Substitutions in a nanobody against a bacterial GntR family transcriptional regulator

Target sequence: MENFSIDERSGVPIWVQLRNRLVYLIQTGRYQPGDQLPTVHEMAVNLNINYNTVNKVYRSMETSGLIMSKRGRGTFVAENPAFDDEDSLESTIDAMMGDFIRQCEELGMTREEIAGRLQDKISRMG

Starting nanobody, numbered sequentially: QVQLQESGGGLVQAGGSLRLSCTYSGQGVIILFLGWFRQAPGKERETVATISRRRGSTQYADAVKGRFTISRDNAKDTVYLEMNSLKPEDTAVYYCASVSLQENGYFVLNWGQGTQVTVSS

Computed backbone of the complex, before any changes:
């Protein structure tokens, strides 16, 4: 993670940026099966991001079979990591769409208004 | 950086066949998906077929199902589109494209320059 920082201006949620970076490191072999990852606390401090954000990423990746926790020993790259290219892209799209909807709701739009405006915008984009 | 180079386009009579090839290369990225897209004059670019690099899972547009086949040869870094039973409405510029995961955690979509396919009646 030495050359990685979070880009708050990108419109991509922080947890997605972190997850995709870790997937890259595991898939390219920079983290090998059985390697120990930084603790949730260490990662949060190193990236200056919320602990719960890092924990969400670690739990999601554990559920996906990319990493595993060993009680009392830490978190490790799985021995046979299960990569799912469609899940990685689909979850990124879902997160971006969710953030968009949430921001519109914070500005006072109902979900019906959001859907209508999105449809109108798509129709005018050609 | 991802580079994509198409070949195999040309003029063919209706009912004929063509095979498109696309060689791809990338430094510092993981190519996840490859695909063929097409754009006819005055129309929006549309998906023709996609294939996942690792598993080889395929998807096809309804208009080409049963006639077109996408495949890849990971050893040669090449993706193919076999086009059979061609129709005049298949006339378009065909583009090879990739979706890749970059080191910084972002996905990138890259396009080739395109190859013209013209199907005469």
């Amino acid at each position: 993670m030495e050359n990685f920082s979070i880009d708050e201006r990108s419109g991509v949620p922080i947890w997605v940026q972190l997850r995709n970076r870790l997937v890259y490191l595991i898939q390219t072999g920079r983290y090998q099966p059985g390697d120990q990852l930084p603790t949730v606390h260490e990662m949060a401090v190193n990236l200056n991001i919320n602990y719960n954000t890092v924990n969400k990423v670690y739990r999601s990746m554990e559920t996906s079979g990319l990493i595993m926790s060993k009680r009392g020993r830490g978190t490790f790259v799985a021995e046979n990591p299960a990569f799912d290219d469609e899940d990685s892209l689909e979850s990124t799209i879902d997160a971006m769409m969710g953030d968009f909807i949430r921001q519109c709701e914070e500005l006072g739009m109902t979900r019906e208004e959001i859907a209508g405006r999105l449809q109108d915008k798509i129709s005018r984009m050609g | 950086q991802v580079q994509l180079q198409e070949s195999g386009g040309g003029l063919v009579q209706a009912g004929g066949s063509l095979r498109l090839s696309c060689t791809y290369s990338g430094q510092g990225v993981i190519i996840l998906f490859l695909g063929w897209f097409r754009q006819a004059p005055g129309k929006e670019r549309e998906t023709v077929a996609t294939i996942s690099r690792r598993r080889g899972s395929t998807q096809y547009a309804d208009a080409v199902k049963g006639r077109f086949t996408i495949s890849r040869d990971n050893a040669k870094d090449t993706v193919y589109l076999e086009m059979n039973s061609l129709k005049p409405e298949d006339t378009a510029v065909y583009y090879c494209a990739s979706v890749s995961l970059q080191e910084n955690g972002y996905f990138v979509l890259n396009w080739g320059q395109g190859t013209q396919v013209t199907v005469s009646s």

All structures and binding effects described here are computed predictions; none are measured.

Q: Is the first candidate, F107Y in CDR3, predicted to be a weaker binder?

A: Yes, much weaker. The binder's Phe107 rests against target Ser88, Leu89 and Thr92, whereas the tyrosine candidate cannot be placed reliably. The added hydroxyl may be costly to bury beside Leu89.

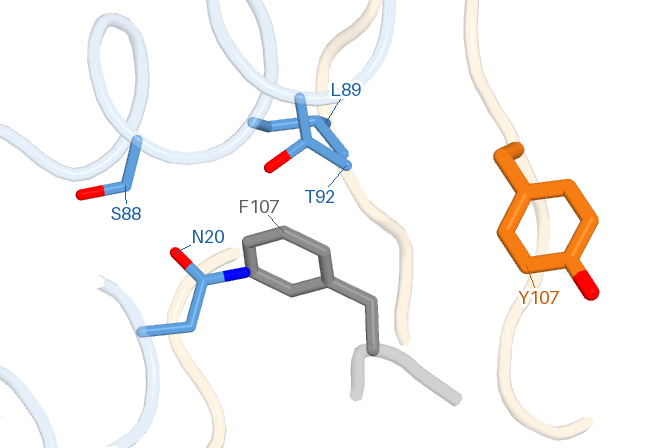
F107Y overlaid on the baseline pose near Ser88, Leu89 and Thr92, with the old side chain gray, the new one orange and target residues blue. Only one of the repeated predictions is pictured each time, with dashes for its possible hydrogen bonds; the text counts only contacts that most of the models share.

Q: Which way does predicted binding move with Q102M in CDR3?

A: Sharply downward. Gln102 only grazes target Tyr24, yet replacing its polar amide with methionine leaves the docking uncertain. So slight a contact does not explain the loss.

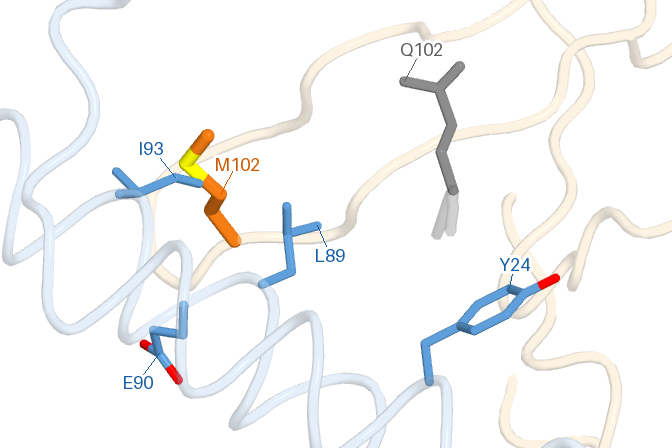
Q102M overlaid on the baseline pose near target Tyr24, Leu89, Glu90 and Ile93.

Q: Does L32F in CDR1 hurt or help modelled binding?

A: It hurts badly. Leu32 lies against target Asp85, and with phenylalanine no dependable arrangement emerges. A rigid ring may be too bulky here.

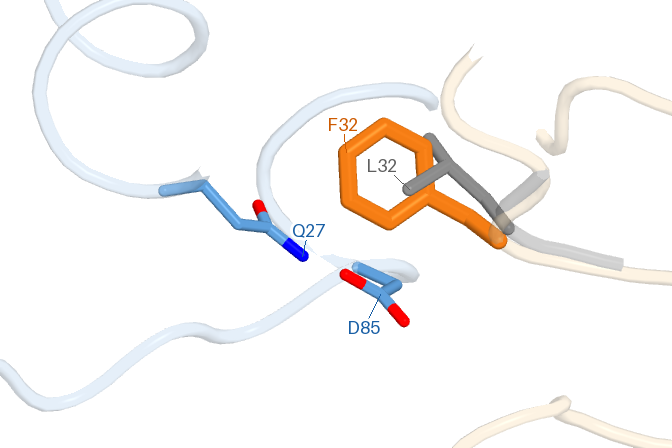
L32F overlaid on the baseline pose near target Gln27 and Asp85.

Q: Is predicted binding increased, decreased or unchanged by E103F in CDR3?

A: Decreased. Glu103 forms salt bridges with target Arg21 and Arg30, leans on Arg21 and Tyr24, and hydrogen bonds to Arg21 through its backbone. The candidate's position is uncertain, but phenylalanine cannot supply the charge that pairs with the arginines, which probably accounts for the decline.

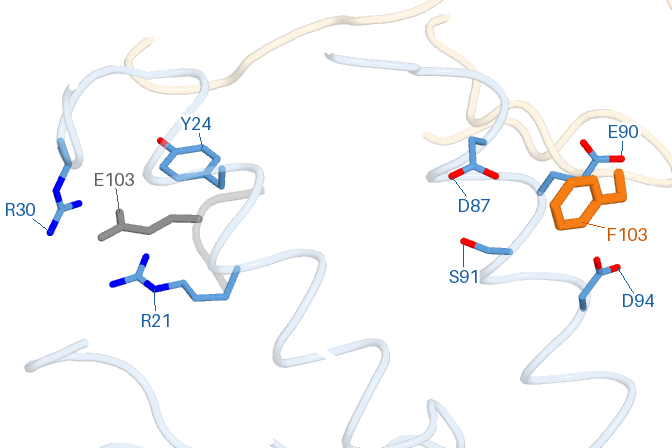
E103F overlaid on the baseline pose near target Arg21, Tyr24 and Arg30.

Q: Good or bad for predicted binding: V29D in CDR1?

A: Very bad. Val29 scarcely meets target Tyr24, and the aspartate candidate finds no convincing fit. Valine may support the loop in a way that a charged side chain cannot.

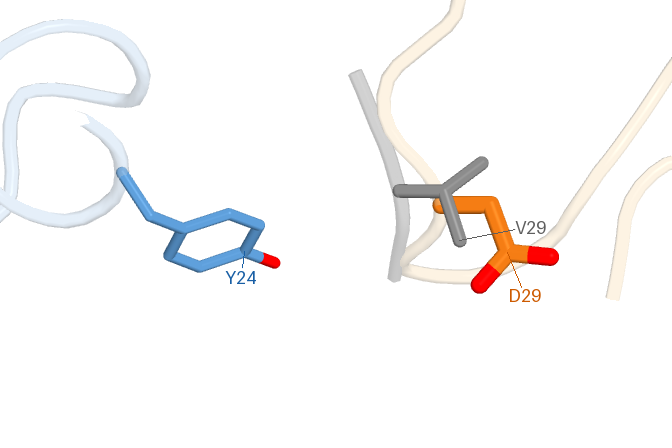
V29D overlaid on the baseline pose beside target Tyr24.

Q: Does Y106L in CDR3 make for a weaker binder in the predictions?

A: No, a much stronger one. Tyr106 hydrogen bonds to target Asp7 and Ser10 and sits against Ser10, Val12 and Gln17. Leucine gives up the hydrogen bonds but nestles against all four residues, suggesting that a compact nonpolar fit matters more here. This candidate becomes the baseline.

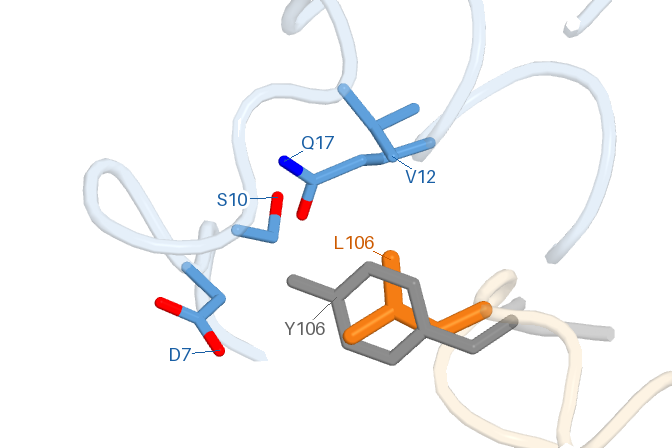
Y106L among target Asp7, Ser10, Val12 and Gln17.

Q: In which direction does S52D in CDR2 shift computed binding?

A: Steeply downward. Ser52 just brushes target Glu86, and with aspartate the complex is poorly defined. Repulsion from Glu86, and perhaps neighbouring Asp85, is a likely cause.

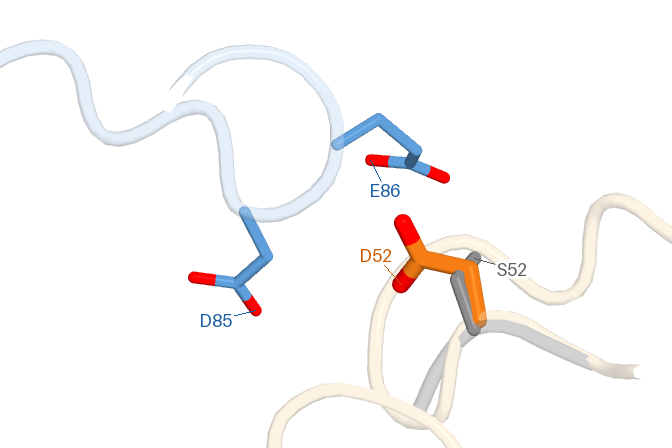
S52D overlaid on the baseline pose near target Asp85 and Glu86.

Q: Is F33Y in CDR1 expected to hurt or help binding?

A: To hurt, and greatly. Phe33 presses against target Asp85, Glu86 and Leu89, while the tyrosine candidate has no trustworthy placement. Despite the polar neighbours, there may be no room or well-placed partner for a hydroxyl.

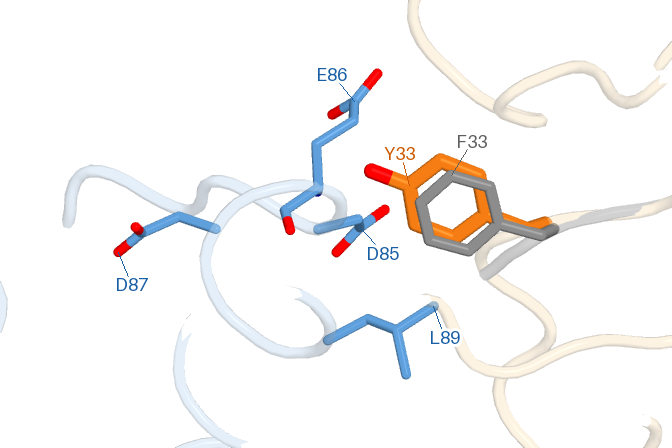
F33Y overlaid on the baseline pose near target Asp85, Glu86, Asp87 and Leu89.

Q: Does G105H in CDR3 leave modelled binding increased, decreased or unchanged?

A: Greatly decreased. Gly105 makes a backbone hydrogen bond to target Asn20, and with histidine the binding mode is unclear. A ring probably crowds a spot where the loop runs close to the target.

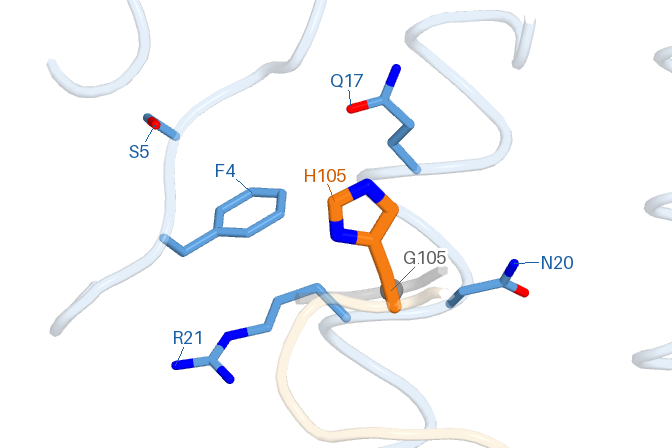
G105H near target Phe4, Ser5, Gln17, Asn20 and Arg21.

Q: Is V29N in CDR1 good or bad for predicted binding?

A: Very bad. Asparagine replaces the valine that skims target Tyr24, and no reliable docking results. Since neutral asparagine fares poorly like aspartate, losing valine's branched, nonpolar character seems a better explanation than charge alone.

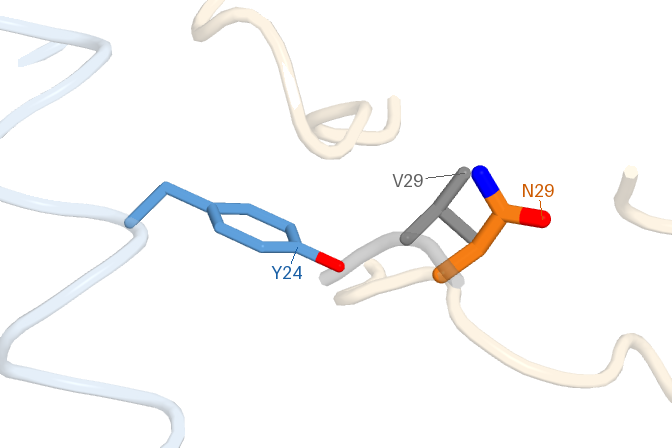
V29N overlaid on the baseline pose beside target Tyr24.

Q: Would I30A in CDR1 weaken the computed binding?

A: Yes, severely. Ile30 covers target Tyr24, Gln27 and Thr28, whereas the alanine candidate cannot be positioned with confidence. A lone methyl group is probably too short to fill this space.

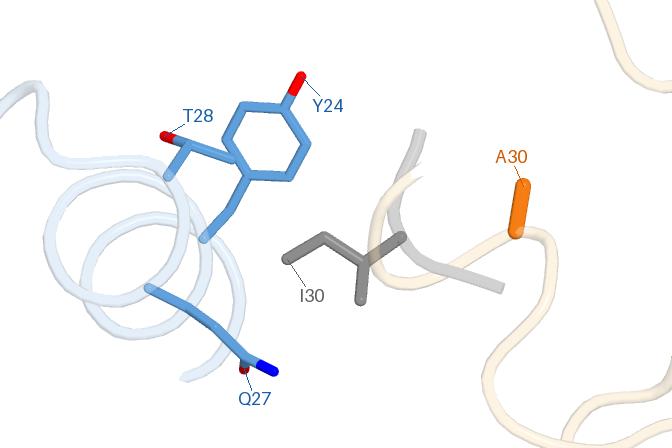
I30A overlaid on the baseline pose near target Tyr24, Gln27 and Thr28.

Q: Where does G105A in CDR3 take predicted binding?

A: Far downward. Alanine keeps glycine's backbone hydrogen bond to target Asn20 and adds packing against Phe4, Gln17, Asn20 and Arg21. However, the binder's Glu103 loses its packing with Arg21, and its Leu106 loses Asp7 and Gln17. Together with the histidine result, this suggests that even a small side chain displaces the loop.

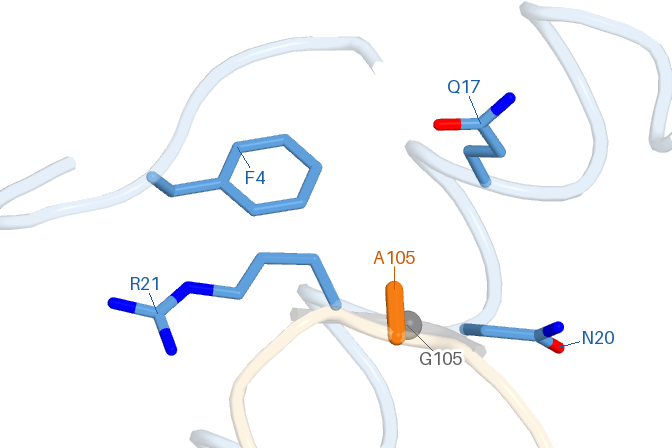
G105A among target Phe4, Gln17, Asn20 and Arg21.

Q: On the baseline carrying Leu106, does L32F in CDR1 hurt or help predicted binding?

A: It hurts badly again. Leu32 still rests on target Asp85, and phenylalanine again leaves the pose unresolved. The apparent misfit does not seem to depend on the change in CDR3.

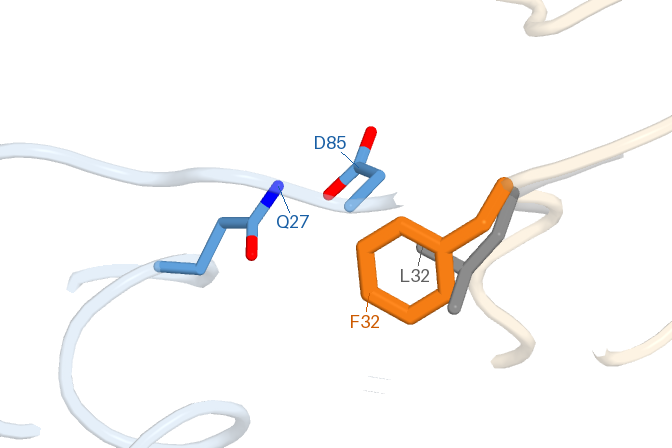
L32F overlaid on the baseline pose beside target Gln27 and Asp85.

Q: With I30V in CDR1, is expected binding increased, decreased or unchanged?

A: Increased. Valine keeps isoleucine's contacts with target Tyr24 and Gln27 and drops the one with Thr28, so the contacts alone do not explain the gain. Given the alanine result, a branched side chain of modest size may fit best. This candidate, which retains Y106L, becomes the baseline.

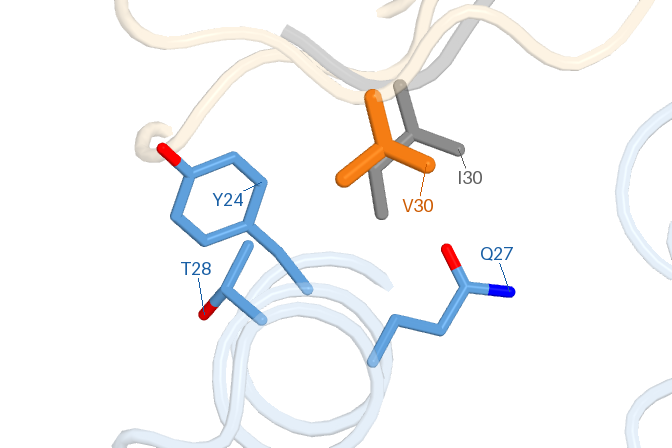
I30V beside target Tyr24, Gln27 and Thr28.

Q: Good or bad for modelled binding: S52N in CDR2?

A: Neither; it is about the same. In this baseline Ser52 hydrogen bonds to target Glu86, and asparagine keeps that bond while adding packing there. The binder's Ser57 also gains a hydrogen bond to Glu86, and its Phe107 reaches target Asn20, without a clear benefit. The contrast with aspartate suggests that the site tolerates a neutral polar group but not a negative charge. Ser52 stays.

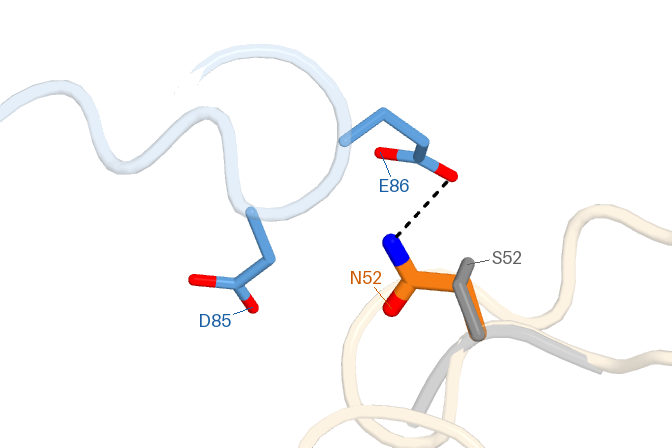
S52N near target Asp85 and Glu86.

The best design overall carries Y106L and I30V. It is predicted to bind far better than the starting nanobody, with moderate confidence in the modelled interface.

Final sequence: QVQLQESGGGLVQAGGSLRLSCTYSGQGVVILFLGWFRQAPGKERETVATISRRRGSTQYADAVKGRFTISRDNAKDTVYLEMNSLKPEDTAVYYCASVSLQENGLFVLNWGQGTQVTVSS

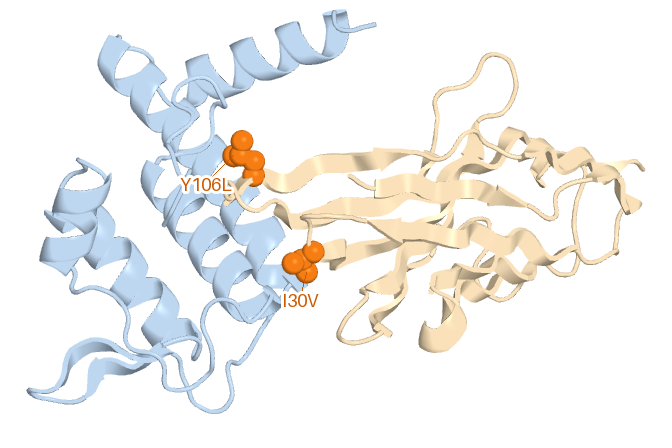
The whole final complex, with the target pale blue, the binder pale orange and side chains that differ from the start as orange spheres.

Q: What do the predictions favor in a binder for this target?

A: They favor well-sized nonpolar side chains: leucine at binder position 106 against target Asp7, Ser10, Val12 and Gln17, valine at 30 against Tyr24 and Gln27, leucine at 32 against Asp85, and phenylalanines at 33 and 107 around Leu89. Glycine at 105 appears to let the backbone approach Asn20. The binder's Leu101 and Gly28, neither varied here, also engage target Tyr24.

They also favor complementary charge. The binder's Glu103 pairs with target Arg21 and Arg30, while its untested Arg54 and Arg55 pair with Asp85 and Glu86, respectively. Position 52, facing Glu86, suits neutral serine or asparagine.

The predictions disfavor hydroxyls on the rings at 33 and 107, aromatic replacements at 32 and 103, side chains at 105, an acid at 52 and trimming 30 to alanine. They also favor keeping the binder's Val29 and Gln102, although both make little contact with the target.